# Fitting a helical minibinder to an adenine methyltransferase

How can a few helices cover a surface that is both greasy and positively charged? This site on an adenine methyltransferase mixes tryptophans and other nonpolar residues with arginine and lysine, so a binder must bury hydrophobic surface while accommodating charges that prefer water.

Target sequence: MELSSRLDMDFQDYKIANTTSDDYYTPPFIFEALGLTFDLDVCAPVGGVPWLPAKRSLSMIDNGLITEWQGLIWMNPPYSNPLPWVRKFVKHNNGVAFVPTSSGKWMLELWQSKCLWLAAPPVRFYTADLVPAKGMMPLRCWLVGAGKVGIQALKQSNLGKVR

Starting binder, 77 residues: QDDDNEAEFARAWQRLSDAVFGALDEAAGDKEERDELMDVFWDAMDFFFEHPEDGELLAERVEEYAEEFEEIRRRNQ

In silico complex, binder last:
Amino acid sequence: MELSSRLDMDFQDYKIANTTSDDYYTPPFIFEALGLTFDLDVCAPVGGVPWLPAKRSLSMIDNGLITEWQGLIWMNPPYSNPLPWVRKFVKHNNGVAFVPTSSGKWMLELWQSKCLWLAAPPVRFYTADLVPAKGMMPLRCWLVGAGKVGIQALKQSNLGKVR
Amino acid sequence: QDDDNEAEFARAWQRLSDAVFGALDEAAGDKEERDELMDVFWDAMDFFFEHPEDGELLAERVEEYAEEFEEIRRRNQ
């Protein structure tokens, strides 16, 4: 099976379900490994993610691109259009992002910034029903640390090698 | 022209991603092997993102990276 064909099929499923902010939640072990409490989850589902350690969250209703970010942020952006989120993340420079492997130009911009990168282990996202999805996330994902706190959290996480 | 370059980049990128993540999955819990694979992949990502419009170069170099992933697998057995 060509990977392109697999990605198209699996990505369409995630795309229909509004990938990551309302329908797919980062699994708890990621946050347990990071050991952080975030000040703000900038792209959360309505009501937030129950296990995500953030003091506040912005949902689609709040529009995290327009709302000011303050403090240490967590960003799991919409994967359909990540570029404006990536630019704001880099400018804010204080947080951790969770993004897919991509050949898109947004990944180039993020790669060229002063962030630390960690290839996350394979994950099974949780659904809005708060249970693990039936399948693994078909795209390999990255944790990206910006600023002193985000960078150090990746370094101490033991999730993988950092760069 | 630009569409052709984007398609070539995407194919080479996919080939690279398949090779490294396949190797990482086979390395399983061997942290040292996984770290070696990731060092090569980091260099490959730098190369790809420094030459985004040169699909022929990327296609040639990706096969060299894939061979290096296999060599790492072989010597860590």

The binder's first helix lies along the target's Thr101–Ser103 loop and reaches Arg140. Its second faces the target's Met107, Leu108, Trp111, Trp117, Ala119 and Trp142, with Lys161 and Arg163 alongside. All structures and outcomes here are computed, with no measured affinities behind them. Each round makes two swaps in the working design, the best binder so far, and is compared with it.

## Round 1: F21V/D46A

What happens when the binder's Phe21 and Asp46 both shrink? Predicted affinity decreases sharply, and the starting design stays.

Phe21 rests against the target's Arg140, while Asp46 hydrogen-bonds to Trp111 and pairs with Arg163. Valine has less reach, and alanine can make neither polar interaction. Either loss could matter, but the variant cannot be placed reliably enough to tell.

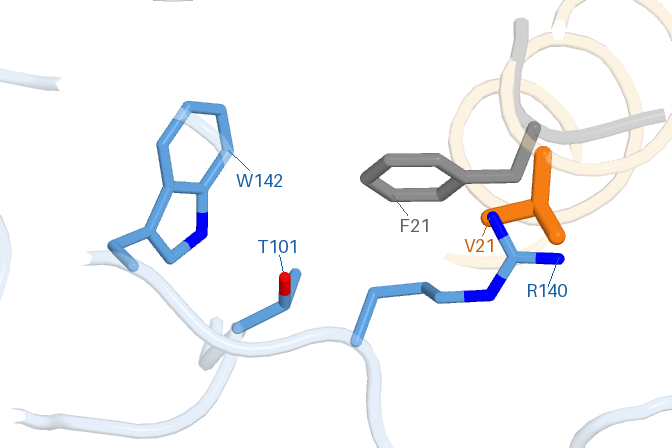
F21V overlaid on the earlier pose near Thr101, Arg140 and Trp142, with the old side chain gray, the new one orange and target residues blue. In every panel, a dashed line is a polar contact in that particular model; a bond that most other predictions lack is treated as absent in the text.

## Round 2: D18N/D46E

How does the binder fare with an amide at 18 and a longer acid at 46? The calculation disfavors the pair, and neither swap is kept.

Asp18 touches the target's Leu3, and asparagine keeps its shape without the charge. Glutamate preserves the charge that Asp46 offers Arg163. The variant's placement is uncertain, so contacts cannot explain the decline.

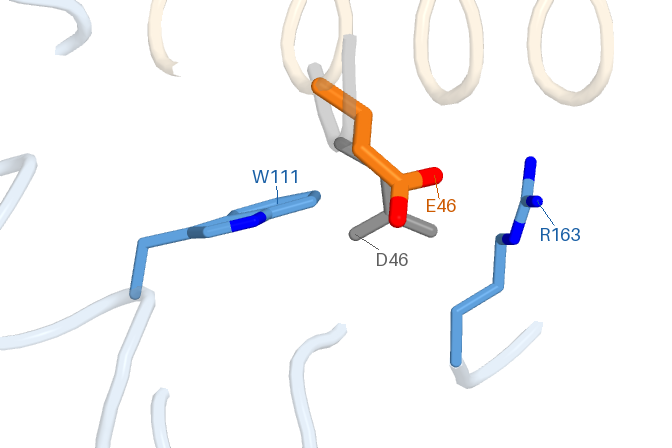
D46E beside the target's Trp111 and Arg163.

## Round 3: S17M/W42F

What follows from methionine at 17 and a smaller ring at 42? Predicted affinity increases, and this becomes the working design.

In the first helix, Ser17 only grazes the target's Thr101, whereas Met17 settles against it. In the second, Phe42 gives up tryptophan's contact with Trp117, keeps Trp111, Trp142 and Arg163, and adds Lys161 and Val162. The binder's Phe49 also gains a backbone hydrogen bond with the target's Gln112. Better nonpolar fit at either edited position could account for the gain.

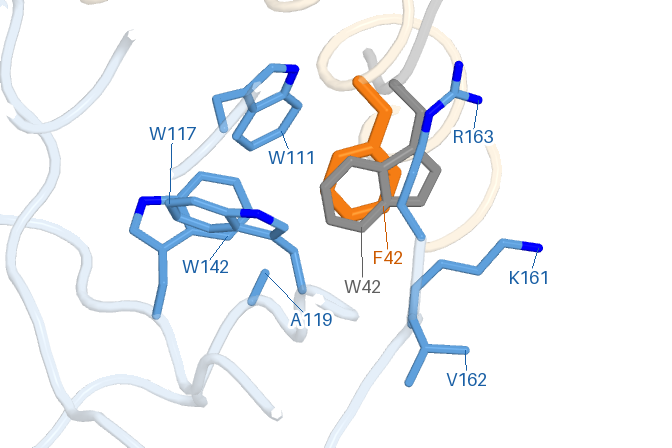
W42F among the target's Trp111, Trp117, Trp142, Lys161, Val162 and Arg163.

## Round 4: F42E/F49I

How do an acid at 42 and a branched side chain at 49 compare with two phenylalanines? They are predicted to be strongly deleterious and are dropped.

The binder shifts. Glu42 retains the target's Trp111 and Arg163 but loses Trp142, Lys161 and Val162. Ile49 touches Trp111 and Gln112 but lacks phenylalanine's contacts with Met107 and Leu108. A carboxylate is costly to bury, and isoleucine offers less surface, so both may contribute.

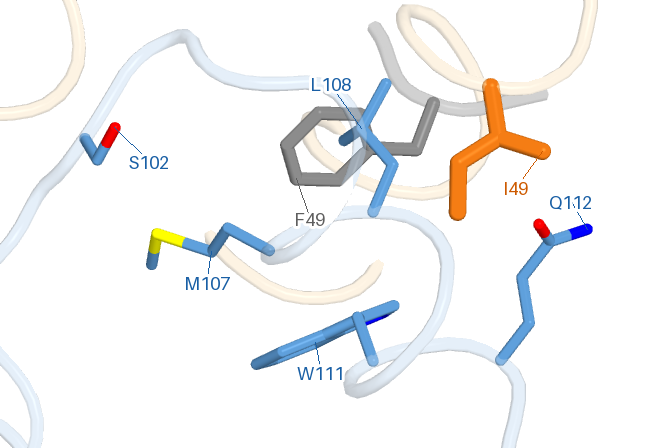
F49I near the target's Met107, Leu108, Trp111 and Gln112.

## Round 5: F21W/F49Y

What if the binder's rings at 21 and 49 grow? Predicted affinity decreases, leaving the working design unchanged.

Trp21 meets the target's Arg140 just as phenylalanine does. Tyr49 keeps Leu108, Trp111 and the backbone bond with Gln112, but loses Met107. The binder's Met45 also leaves Met107, and its Pro52 leaves Leu108. The hydroxyl may disturb this nonpolar patch, though Trp21 could share responsibility.

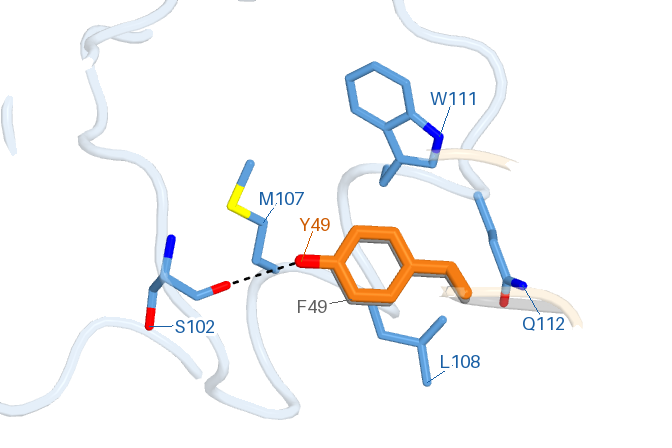
F49Y near the target's Met107, Leu108, Trp111 and Gln112.

## Round 6: Q14N/M38V

What does shortening the binder's side chains at 14 and 38 do? The pair is predicted to be neutral and is not adopted.

Gln14 merely brushes the target's Arg6 and Leu7, and Asn14 has no lasting contact. Met38 spans Ala119, Trp142 and Lys161, while Val38 reaches only Ala119. As the pose shifts, the binder's Arg34 hydrogen-bonds to the Ala119 backbone and its Met45 regains Trp142, perhaps offsetting the losses.

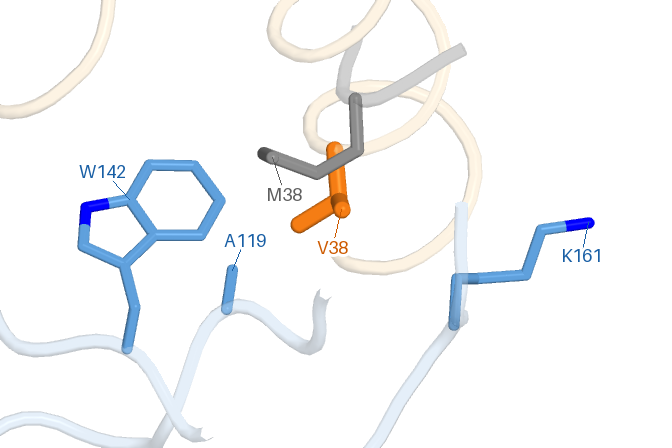
M38V beside the target's Ala119, Trp142 and Lys161.

## Round 7: Q14H/F49N

How does the calculation treat histidine at 14 with asparagine at 49? It strongly disfavors them, and the working design stands.

No dependable pose emerges. The binder's position 14 is peripheral, whereas Phe49 covers the target's Met107, Leu108 and Trp111. A small polar amide is a poor match for that surface, making F49N the likelier cause, though it is not tested alone.

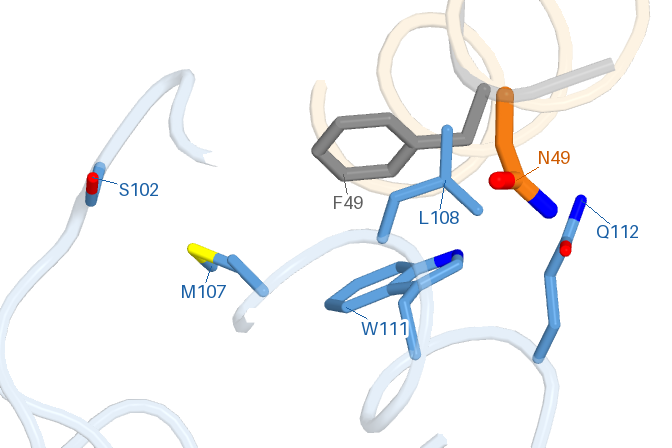
F49N overlaid on the earlier pose near the target's Met107, Leu108 and Trp111.

## Round 8: D3P/F41M

What comes of proline near the binder's N-terminus and methionine at 41? The pair is predicted to be beneficial, and both swaps carry forward.

Neither aspartate nor proline at 3 holds a contact with the target. Met41 lies against the target's Trp142, as Phe41 does. The binder's Met45 trades Met107 for Trp142, while its Trp13 picks up Met107. Flexible methionine may let its neighbours settle, or proline may suit the start of the helix; the contacts do not decide.

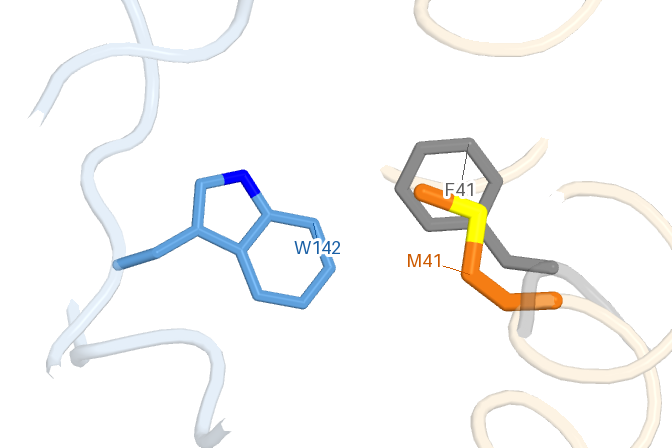
F41M against the target's Trp142.

## Round 9: D35R/M45L

What is the effect of reversing the charge at 35 and placing leucine at 45? Predicted affinity decreases steeply, so both swaps are discarded.

The binder's Asp35 sits against the target's Lys161, which arginine might repel. Met45 touches both Trp111 and Trp142, where branched leucine might fit less easily. Without a trustworthy model of the complex, both explanations remain inferences.

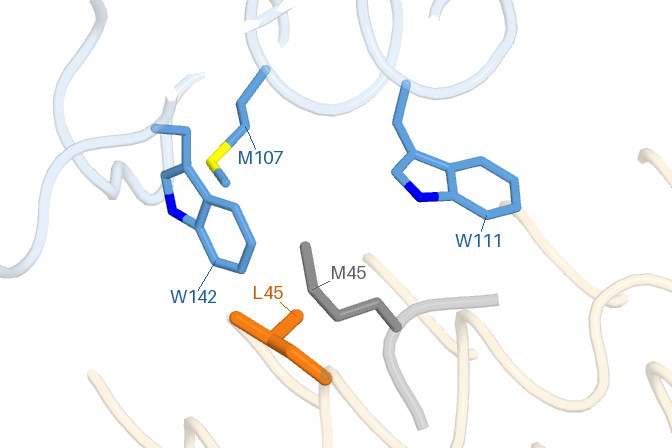
M45L near the target's Met107, Trp111 and Trp142.

## Round 10: V20S/D46E

How does glutamate at 46 fare when paired with serine at 20? The calculation favors this variant, which becomes the working design.

Neither valine nor serine at 20 steadily touches the target. Glu46 preserves aspartate's hydrogen bond to Trp111 and salt bridge with Arg163, and the binder's Phe21 now also reaches Trp142. D46E also appears in the disfavored round 2, with another partner and background, so the longer acid cannot take the credit by itself.

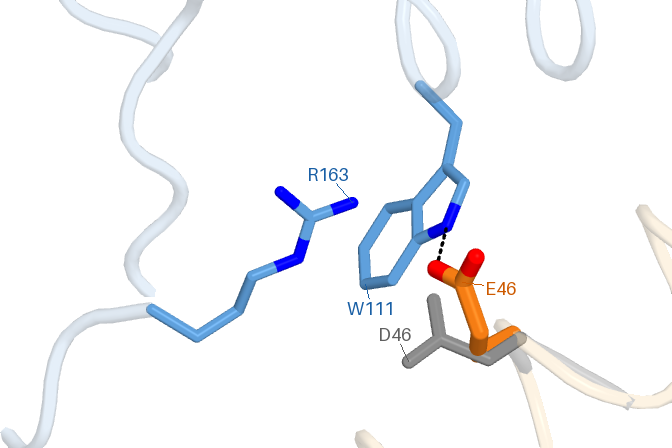
D46E with the target's Trp111 and Arg163.

## Round 11: F21N/D25Q

What happens when the binder's Phe21 and Asp25 both become amides? Predicted affinity is essentially unchanged, and the working design is retained.

Asn21 exchanges ring contacts with the target's Arg140 and Trp142 for a hydrogen bond to Arg140, and Gln25 loses the salt bridge to that arginine. The binder's Ser20 now bonds to Arg140, and its Arg34 to the target's Ala120 backbone. These polar links may compensate, even though Met41 leaves Trp142 and Glu46 loses its bond to Trp111.

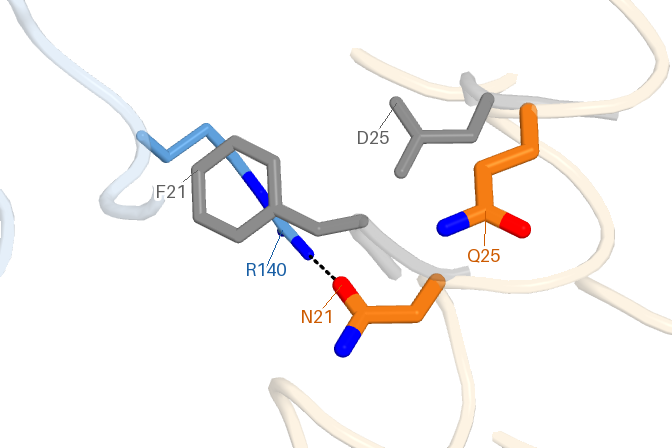
F21N/D25Q around the target's Arg140, with the old binder overlaid on the new pose.

## Round 12: D25Q/E71A

What does glutamine at 25 do alongside alanine at 71? A large decrease in affinity is predicted, and neither swap stays.

Position 71, in the binder's third helix, has no persistent target contact with either side chain. Gln25 again forfeits the salt bridge with the target's Arg140, now without round 11's replacement hydrogen bonds, and Phe21 loses Arg140 and Trp142. New salt bridges to the target's Lys105 and Arg163 apparently cannot compensate. An unpartnered Arg140 is a plausible cause, though E71A could affect the binder's fold.

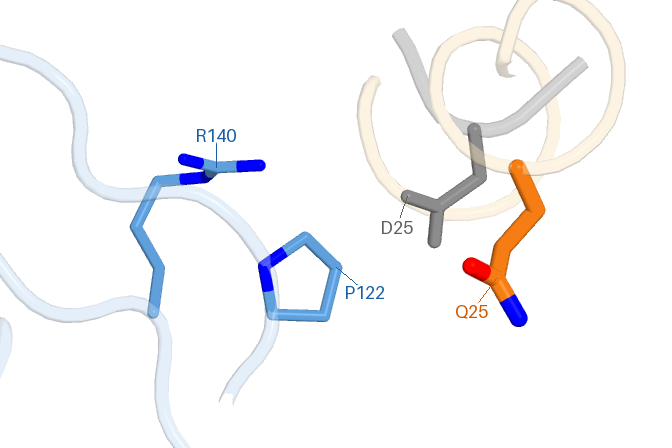
D25Q near the target's Pro122 and Arg140.

## Round 13: W13F/D25Q

And if the same glutamine accompanies phenylalanine at 13? The pair is strongly disfavored by the calculation and set aside.

The binder's Trp13 covers the target's Thr101–Ser103 loop, touches Met107 and hydrogen-bonds to the Ser102 backbone. Phe13 stays on the loop but misses Met107 and lacks the indole NH to donate that bond. With the Arg140 salt bridge also gone, the first helix probably loosens at both sites.

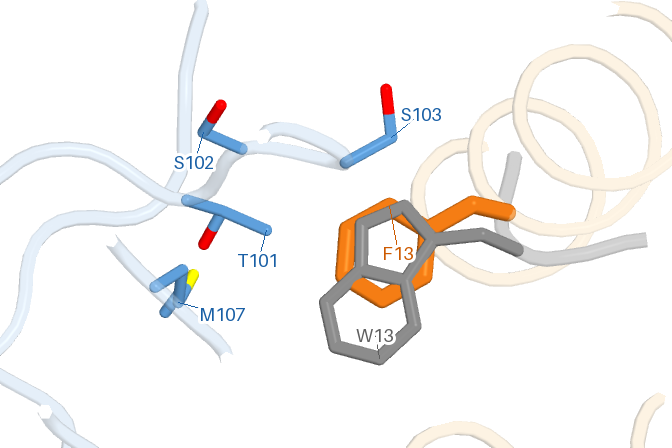
W13F beside the target's Thr101, Ser102, Ser103 and Met107.

## Round 14: W13F/D25M

How does phenylalanine at 13 perform with methionine at 25? This pair too is predicted to be strongly deleterious, and the working design remains.

Phe13 adds the target's Leu7 but again lacks Met107 and the Ser102 bond. Met25 touches Pro122 instead of pairing with Arg140. The binder's Asp39 moves from Lys161 to Arg163, and Glu46 loses its bond to Trp111. The added nonpolar contacts seem a poor exchange for the lost polar ones.

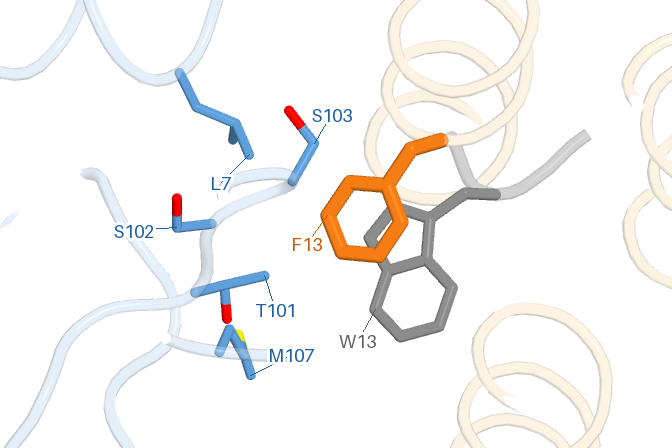
W13F among the target's Leu7, Thr101, Ser102, Ser103 and Met107.

## Round 15: D25W/M45W

What results from tryptophan at both 25 and 45? Predicted affinity decreases greatly, and the variant is left behind.

The binder's Trp25 cannot supply aspartate's charge to the target's Arg140, and Trp45 may crowd the space that methionine occupies beside Trp111 and Trp142. The modelled arrangement is too uncertain to confirm either idea.

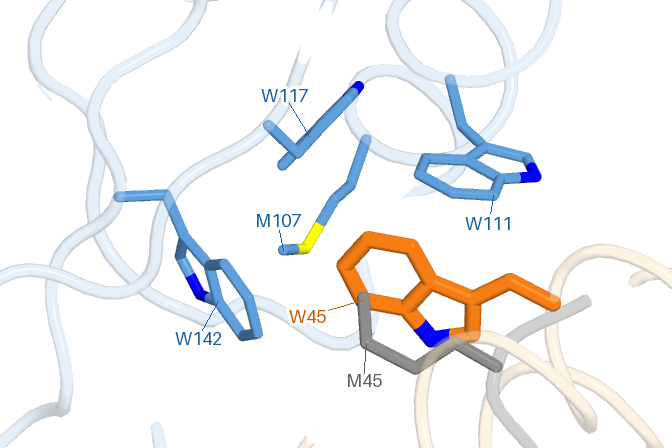
M45W near the target's Met107, Trp111, Trp117 and Trp142.

## Round 16: F42D/E46F

What if the ring and the acid at 42 and 46 trade places? The calculation disfavors this by a wide margin, so it is not carried forward.

The binder adopts a different pose. Asp42 pairs with the target's Arg140 and touches Trp142, while Phe46 meets Trp142, Lys161 and Arg163. Neither retains Trp111, and Glu46's salt bridge is gone. The original pose appears to depend on where each kind of side chain sits.

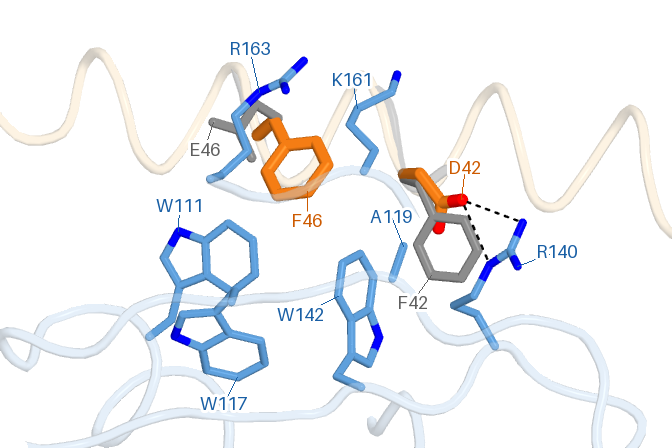
F42D/E46F near the target's Trp111, Arg140, Trp142, Lys161 and Arg163, with the old binder overlaid on the new pose.

## Round 17: F42M/M45N

How do methionine at 42 and asparagine at 45 fare? They bring a large decrease in predicted affinity, and the working design holds.

The binder's Phe42 and Met45 both cover the target's Trp111 and Trp142. Removing a ring and introducing an amide probably weakens this hydrophobic centre, although no convincing pose is available to show how.

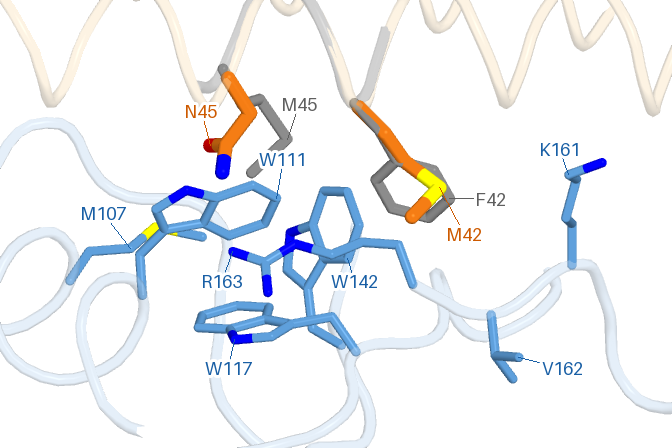
F42M/M45N overlaid on the earlier pose near the target's Trp111, Trp142, Val162 and Arg163.

## Round 18: A10F/L24F

What do phenylalanines at 10 and 24 do to the first helix? The pair is predicted to be highly deleterious and is not kept.

The binder's Ala10 just skims the target's Ser103, and Leu24 is similarly marginal at Arg140. Light contact need not mean spare room, and the rings may crowd the interface or the binder's core. The variant's position is unresolved, leaving the cause open.

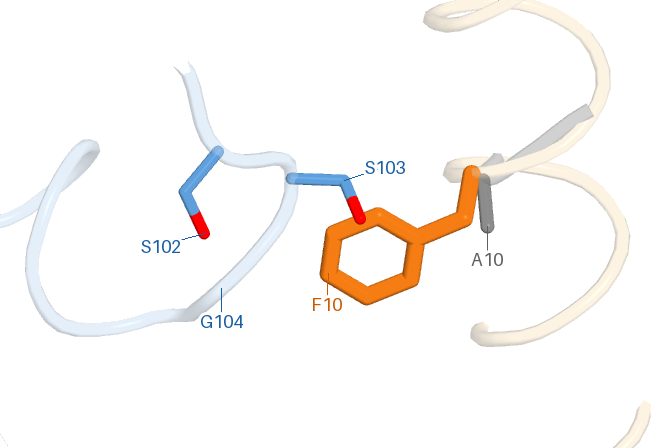
A10F overlaid on the earlier pose near the target's Ser102, Ser103 and Gly104.

## The resulting design

The best design is the one from round 10, carrying D3P/S17M/V20S/F41M/W42F/D46E. The calculation favors it strongly over the start and models its interface with confidence.

Final sequence: QDPDNEAEFARAWQRLMDASFGALDEAAGDKEERDELMDVMFDAMEFFFEHPEDGELLAERVEEYAEEFEEIRRRNQ

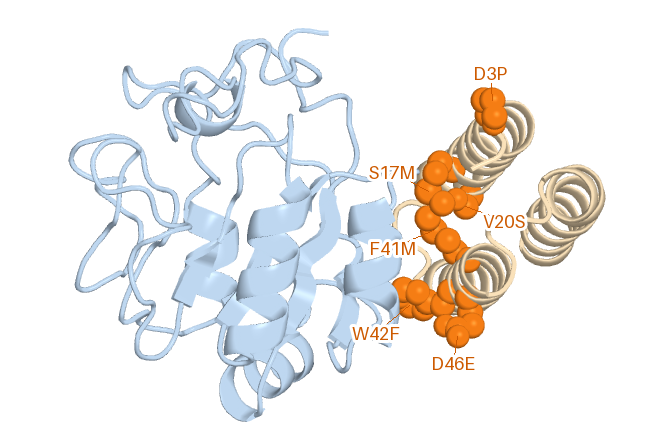
The whole final complex, with the target pale blue, the binder pale orange and side chains that differ from the start as orange spheres.

## What this target wants

Because swaps come in pairs, preferences at single positions are inferences. The predictions favor a hydrophobic face on the binder's second helix: Phe42 and Met45 over the target's Trp111 and Trp142, Met41 beside Trp142, and Phe49 over Met107, Leu108 and Trp111. Met38 extends this face, but appears to tolerate valine.

On the first helix, they favor Trp13, whose indole both covers the target's Thr101–Ser103 loop and bonds to its backbone, with Met17 against Thr101. Around the edge, they favor binder acids facing target bases: Asp25 at Arg140, Asp35 and Asp39 at Lys161, and an acid at 46 serving both Arg163 and Trp111. Arg140 seems to need a polar partner, either Asp25, with Phe21 alongside, or hydrogen bonds from Ser20 and Asn21.

The predictions argue against variants with acids at 42, replacements for Trp13, Met45 or Phe49, a positive charge at 35, or bulky rings at 10 and 24. What they favor overall is a closely fitted nonpolar centre with a polar partner for each neighbouring charge.